The target was a cupin type-2 domain-containing protein from a Chloroflexota bacterium.

Target sequence: MDDSQFGDVGTKLMFENDLIRVWNFELSPGESIGWHRHNSDYCYVVTQAGRLRGEHHNAEDDILELSVGEVVMGKKGATHNHTNIGDENYSNIVIEIKKN

Starting minibinder: SKRSARFLARLARNLLGFIEIIKRFTLEELREFFAEVIKQVKKKVKDKPVKRRVIKGVGYFRRMAEIYKEGDGDDKEAKFREVLREFERYVRRQ

Co-folded model of the target and the binder:
């Protein structure tokens, strides 16, 4: 897959400085964020709880049960799509780490 | 319990990733990082109980980063375990 077919890692850019880029991430029930690839290490902080199905490049699907206040680390190169399979809105803040 | 053990295993993996990230930052940069993350949480989350919960969750990671960067080498592990136990209890009460 080439980079031209990948979407953003979040819904809307909130903030950027020399250290980080911060995104709003929101999914209504049944919604998918779309396939995206992380070009940096990242993390996210859960702001509304939810249940997501993750689809991963060259790996099996998984189910994530995410609680408010959870902080999850992710690695550069992760290529996946997430779908809100719950019946409530899910949200988090995605933080891309610009330092190498 | 099995649920707690699975949670702790996931958390341990997550903390290893966190340590790898914070190694790249100076202490001053980490303070800026956490201050900015908290600012963005406050901007996004208006419901006060939810906001407090999110900031507390981030706070456990801030405390762990501080121990890693400034902690006395003799008792860093003990301080880490104390914060980790607090975080586990905090998350399980939700």
């Amino acid at each position: 897959m080439d980079d031209s077919q990948f979407g953003d890692v979040g819904t809307k850019l909130m903030f950027e400085n020399d250290l980080i880029r911060v995104w709003n991430f929101e999914l209504s029930p049944g919604e998918s964020i779309g396939w995206h690839r992380h070009n940096s290490d990242y993390c996210y902080v859960v702001t509304q709880a939810g249940r997501l199905r993750g689809e991963h490049h060259n790996a099996e699907d998984d189910i994530l049960e995410l609680s408010v206040g959870e902080v999850v680390m992710g690695k550069k190169g992760a290529t996946h799509n997430h779908t809100n399979i719950g019946d409530e809105n899910y949200s988090n803040i995605v933080i891309e780490i610009k330092k190498n | 319990s099995k649920r707690s053990a699975r949670f702790l295993a996931r958390l341990a993996r997550n903390l290893l990733g966190f340590i790898e990230i914070i190694k790249r930052f100076t202490l001053e940069e980490l303070r800026e990082f956490f201050a900015e993350v908290i600012k963005q949480v406050k901007k996004k989350v208006k419901d006060k109980p939810v906001k407090r919960r999110v900031i507390k969750g981030v706070g456990y990671f801030r405390r762990m980063a501080e121990i890693y960067k400034e902690g006395d080498g003799d008792d860093k592990e003990a301080k880490f375990r104390e914060v980790l136990r607090e975080f586990e209890r905090y998350v399980r009460r939700q």

All structures and changes in binding were predicted, not measured.

Variant V45H with R53E: binder likely looser than the starting design, which remained the parent. The binder's loop residue Val45 had rested on target Thr47, whereas histidine found no steady partner. In helix 3, Glu53 still lay against target Val68, as arginine had. The contacts did not reveal which swap mattered.

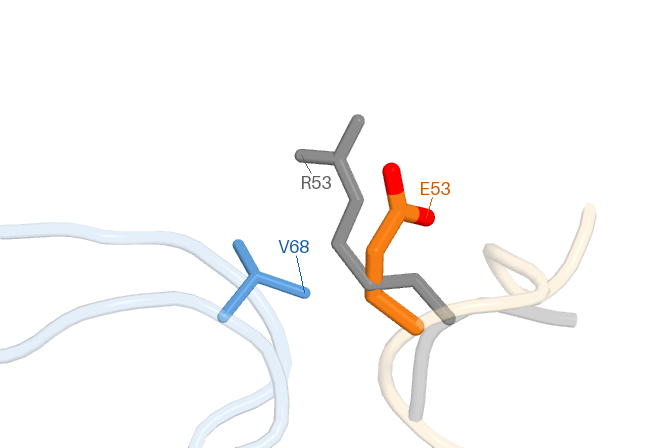
R53E beside target Val68, with the old side chain gray, the new one orange and target residues blue. Throughout, dashed lines are the polar contacts of just the one model drawn; the text follows the consensus of the predictions, so the two can differ.

When the binder took on G17L and V54I, its predicted engagement with the target was enhanced. Gly17 in helix 1 had hardly reached target Met73, but leucine packed against both Met73 and Lys75. In helix 3, Ile54 kept valine's contact with target Thr47 and added Val68 and Gly69. The extra nonpolar bulk probably filled space at the interface, and this variant became the parent.

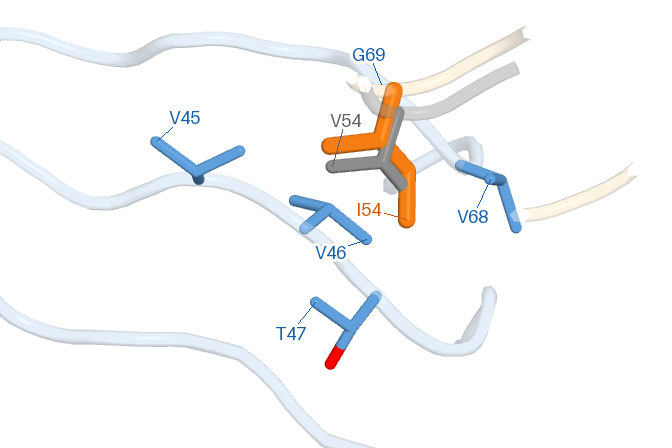
V54I with target Thr47, Val68 and Gly69.

What E36M and F61L produced was essentially unaltered predicted binding, so the parent stood. In helix 2, Met36 kept glutamate's contact with target Phe15 but lost Ile20. In helix 3, Leu61 held target Val71 but, unlike phenylalanine, missed Met73. Both lost contacts seemed dispensable.

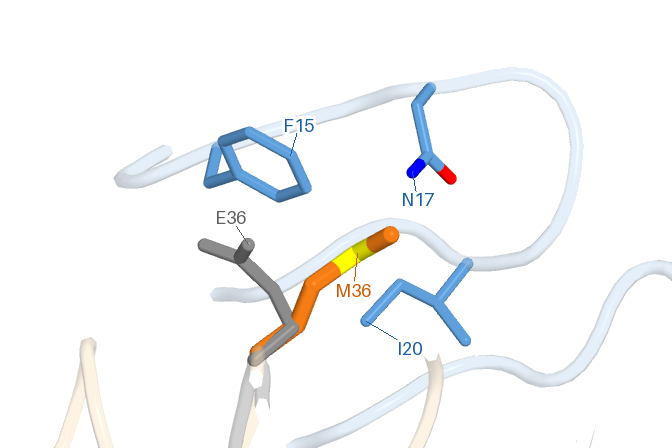
E36M with target Phe15, Asn17 and Ile20.

Variant R24L with Y90L: binder likely on par with the parent, which was kept. Arg24 in helix 1 had formed a salt bridge with target Asp41 and two hydrogen bonds with Lys99. Leucine retained only the bond made by its own backbone, though it still lay against target Lys99 and Asn100. Tyr90 in helix 4 had only grazed the target, and leucine made no lasting contact. New packing elsewhere may have offset the losses.

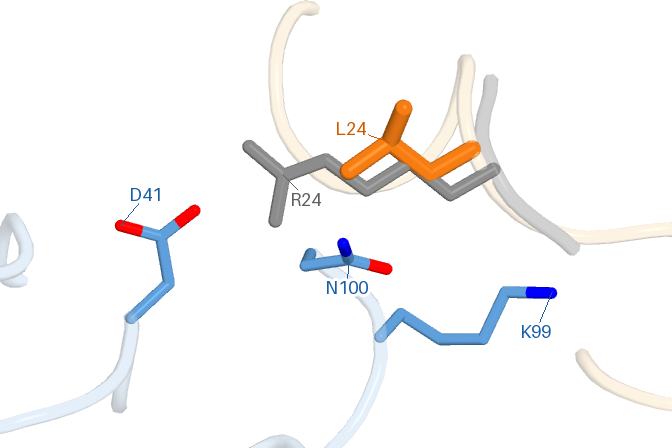
R24L with target Asp41, Lys99 and Asn100.

With E36M and K44T, the binder's engagement was predicted to be impaired. Lys44 in helix 2 had hydrogen-bonded to target Asn24, Thr47 and the Asn92 backbone while lying against Thr47 and Ile93. The shorter threonine merely brushed Asn24 and Ile93. Met36 kept both its target neighbours and had been tolerated earlier, making the loss of lysine the likelier cause.

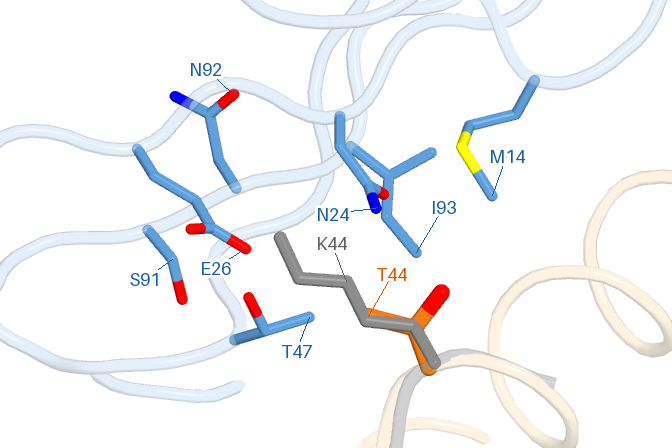
K44T with target Asn24, Thr47, Asn92 and Ile93.

The swaps L17Y and E29V produced weaker predicted binding. Tyr17 covered target Met73 and Lys75, as leucine had. In helix 2, however, Val29 gave up glutamate's salt bridge to target Lys99 and most of its contact with Leu19. Binder Asn14 and Ile21 also lost packing, so either the missing charge or the bulkier ring could have been responsible.

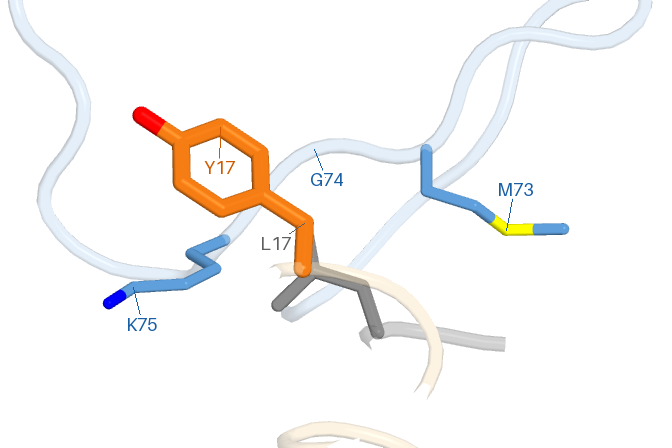
L17Y with target Met73, Gly74 and Lys75.

Variant F25I with F61Q: binder likely looser than the parent. The binder's loop residue Phe25 had spanned target Ile97 and Lys99, while isoleucine reached only Lys99, and neighbouring Arg24 lost part of its hold there. Polar Gln61 scarcely met target Val71 and left Met73. Both rings apparently covered nonpolar surface better than these replacements.

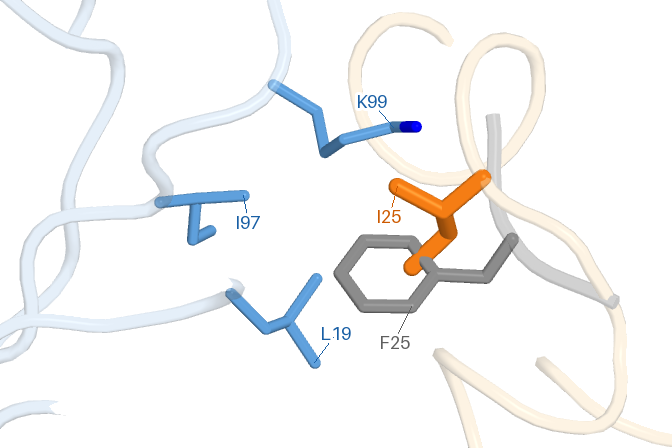
F25I with target Leu19, Ile97 and Lys99.

When the binder took on F18W and E29T, its modelled engagement was impaired. Trp18 in helix 1 sat on target Met73 just as phenylalanine had. Thr29 kept target Leu19 but could not form the salt bridge to Lys99, and binder Arg24 lost its contacts with that lysine too. The acid may have helped organize this corner of the interface.

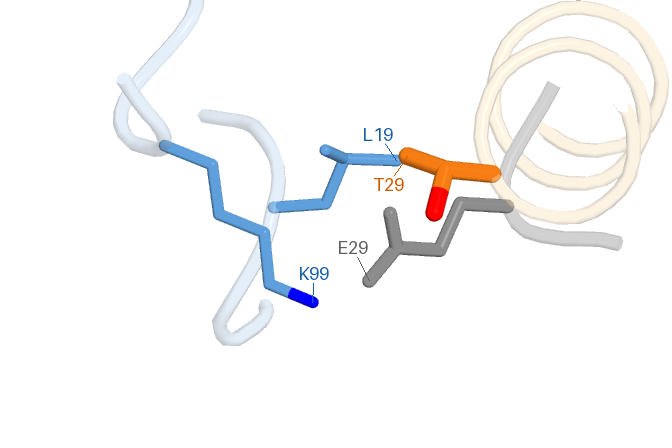
E29T with target Leu19 and Lys99.

What V50K and G57V produced was tighter predicted binding. Both sat in helix 3, where the old residues had only skimmed the target. Lys50 now packed against target Val68, and Val57 against Gly69, whose lack of a side chain plausibly left room. Binder Arg3, Arg6 and Phe7 also gained contacts along the target's Glu65 to Gly69 stretch, although Asn14 and Val58 lost some elsewhere. This variant became the parent.

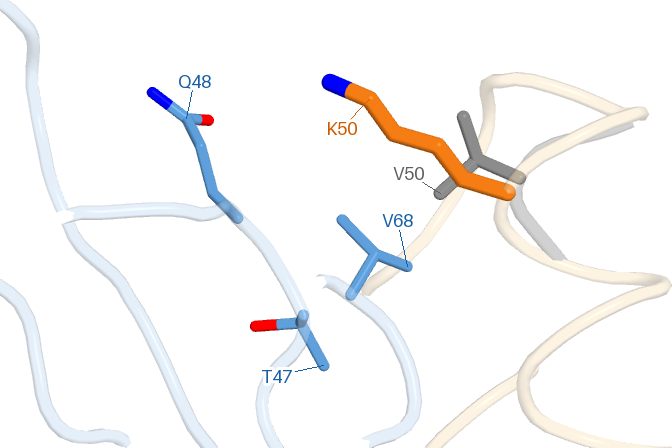
V50K with target Thr47, Gln48 and Val68.

Variant E32Y with E36I: binder likely on par with the parent, which stayed. Glu32 in helix 2 had hydrogen-bonded to target Asn17 and leaned on Leu19, while tyrosine made only glancing contact. Ile36 met target Phe15 and Ile20, as glutamate had. Neither acid appeared essential.

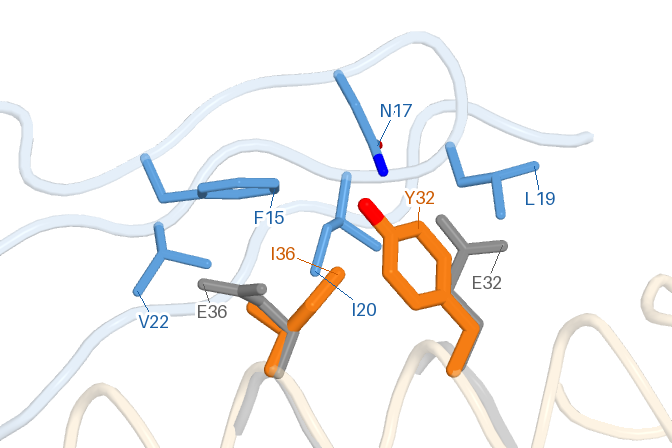
E36I and E32Y with target Phe15, Asn17, Leu19 and Ile20.

With E32Y and K44D, predicted engagement was severely impaired. Tyr32 again only grazed target Asn17. Asp44 had no steady contact, losing lysine's bonds to target Asn24 and Asn92 and its packing on Thr47 and Ile93. Since E32Y had been tolerated, the short, oppositely charged side chain at 44 was the probable cause.

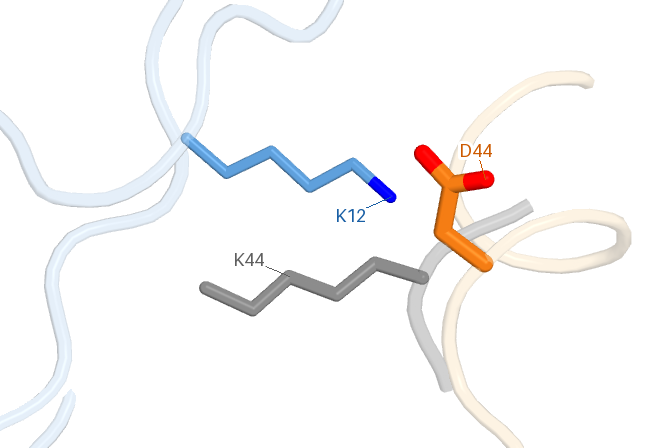
K44D with target Lys12, the old binder laid onto the new pose.

The swaps E29L and F33L produced weaker predicted binding. Leu29 kept target Leu19 but lacked the salt bridge to Lys99. Phe33 in helix 2 had stretched across target Ile20, Ile95 and Ile97, whereas leucine reached only Ile20. Binder Arg24 also lost its hydrogen bonds to Lys99. Either swap could have contributed.

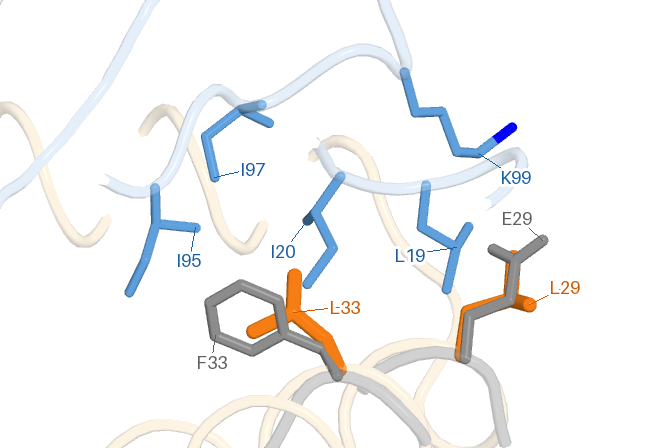
F33L and E29L with target Leu19, Ile20, Ile95, Ile97 and Lys99.

Variant R6M with I21E: binder likely far looser than the parent. In helix 1, Met6 lost arginine's contact with target Glu65. Ile21 had rested on target Ile97, and glutamate brought a negative charge against Ile97 and Met73, close to Asp41. Repulsion from that acid and the cost of shielding a charge from water were plausible causes.

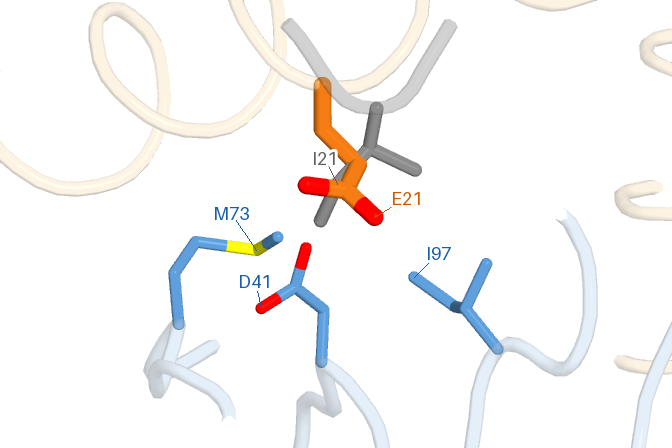
I21E with target Asp41, Met73 and Ile97.

When the binder took on R24Y and R53L, its predicted engagement was greatly impaired. Tyr24 still touched target Lys99 and Asn100 but lost the Asp41 salt bridge and both hydrogen bonds. Leu53 stayed on target Val68 without arginine's bond to its backbone. The earlier Leu24 variant had tolerated losing the salt bridge, so that loss alone seemed insufficient explanation.

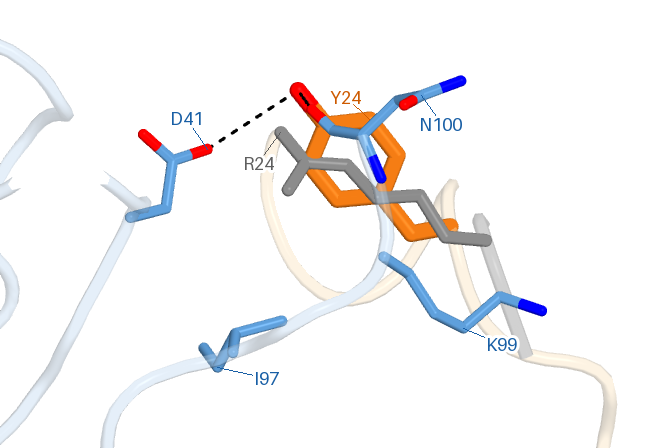
R24Y with target Asp41, Lys99 and Asn100.

What R10E and V37R produced was much weaker predicted binding, with no reliable placement of the binder. In the parent, Arg10 in helix 1 had paired with target Glu70 and touched Val72, while Val37 in helix 2 sat on target Ile95. Reversing the first charge and crowding a charge onto nonpolar surface could each have been disruptive.

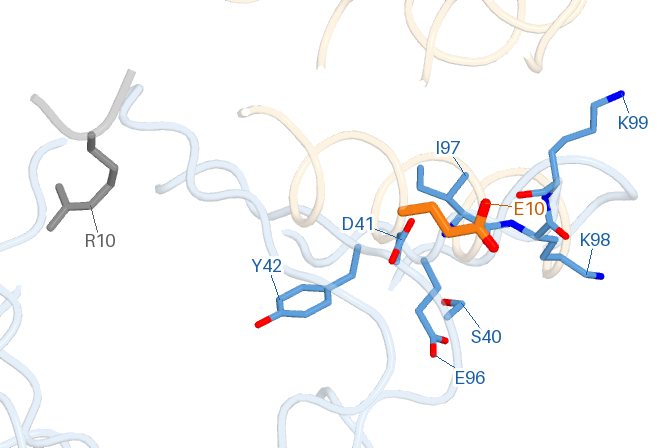
R10E with target Asp41, Tyr42 and Glu96 to Lys99, the variant laid onto the parent's pose.

Variant E36Q with V45A: binder likely on par with the parent, which was retained. Gln36 kept target Phe15 but not Ile20, and Ala45 lost Thr47. Binder Lys44 gained a salt bridge to target Glu26, perhaps compensating. Losing the contact at 45 was therefore not necessarily costly.

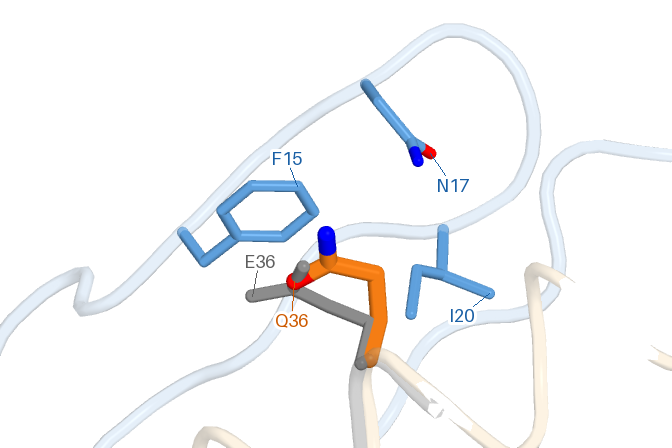
E36Q with target Phe15, Asn17 and Ile20.

With N14R and F61Q, modelled engagement was severely impaired. Asn14 in helix 1 had hydrogen-bonded to the target's Val71 backbone and touched Met73. Arginine traded these for a salt bridge to Glu70 and contact with Val72. Gln61 kept target Val71 but lost Met73, and binder Arg3, Arg6 and Phe7 lost contacts. The longer arginine may have displaced helix 1, though Gln61 could have contributed.

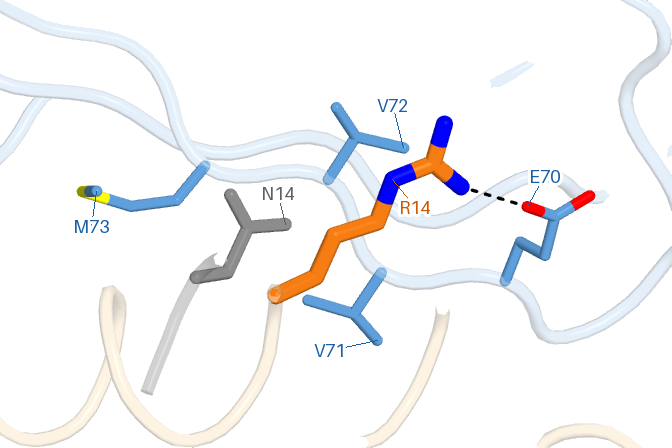
N14R with target Glu70, Val71, Val72 and Met73.

The swaps R6L and F25Y produced weaker predicted binding. Leu6 lost target Glu65. Tyr25 gained a hydrogen bond to target Asp41 and kept Ile97 and Lys99, but left Leu19. Binder Arg24 came near the like-charged target Lys75, while Phe7 and Arg10 lost packing. The new bond apparently did not repay these changes.

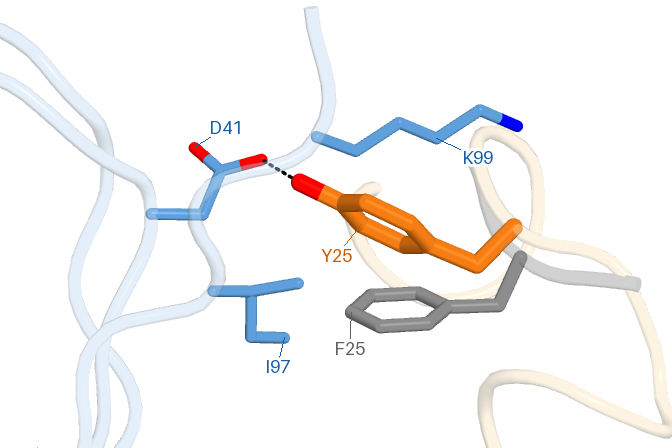
F25Y with target Asp41, Ile97 and Lys99, the old binder laid onto the new pose.

The best design carried G17L, V54I, V50K and G57V, and was predicted to bind more tightly than the start, with a confidently modelled interface.

Final sequence: SKRSARFLARLARNLLLFIEIIKRFTLEELREFFAEVIKQVKKKVKDKPKKRRIIKVVGYFRRMAEIYKEGDGDDKEAKFREVLREFERYVRRQ

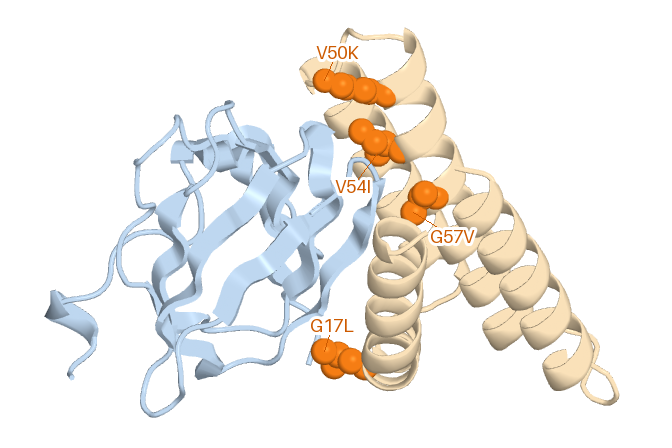
The final complex, with the target pale blue, the binder pale orange and side chains that differ from the start as orange spheres.

Because swaps came in pairs, the preference at any single position remained an inference. The predictions favored fuller packing where the binder had left space: Leu17 on target Met73 and Lys75, and Lys50, Ile54 and Val57 along target Thr47, Val68 and Gly69. They also favored keeping the binder's nonpolar Ile21, Phe25, Phe33 and Val37 over target Leu19, Ile20, Ile95 and Ile97, with phenylalanine or leucine at 61 against target Val71.

Among the binder's polar residues, the predictions favored a long, positive Lys44 reaching target Asn24 and Asn92, an acidic Glu29 facing target Lys99, Arg10 facing target Glu70, and the compact Asn14 on the target's Val71 backbone. Arg6, Arg24 and Arg53 seemed worth keeping, although leucine was tolerated at 24. Binder positions 32 and 36 were forgiving. The predictions argued against shortening Lys44, neutralizing Glu29, putting charges on the nonpolar patch, or setting an acid beside target Asp41 or Glu70.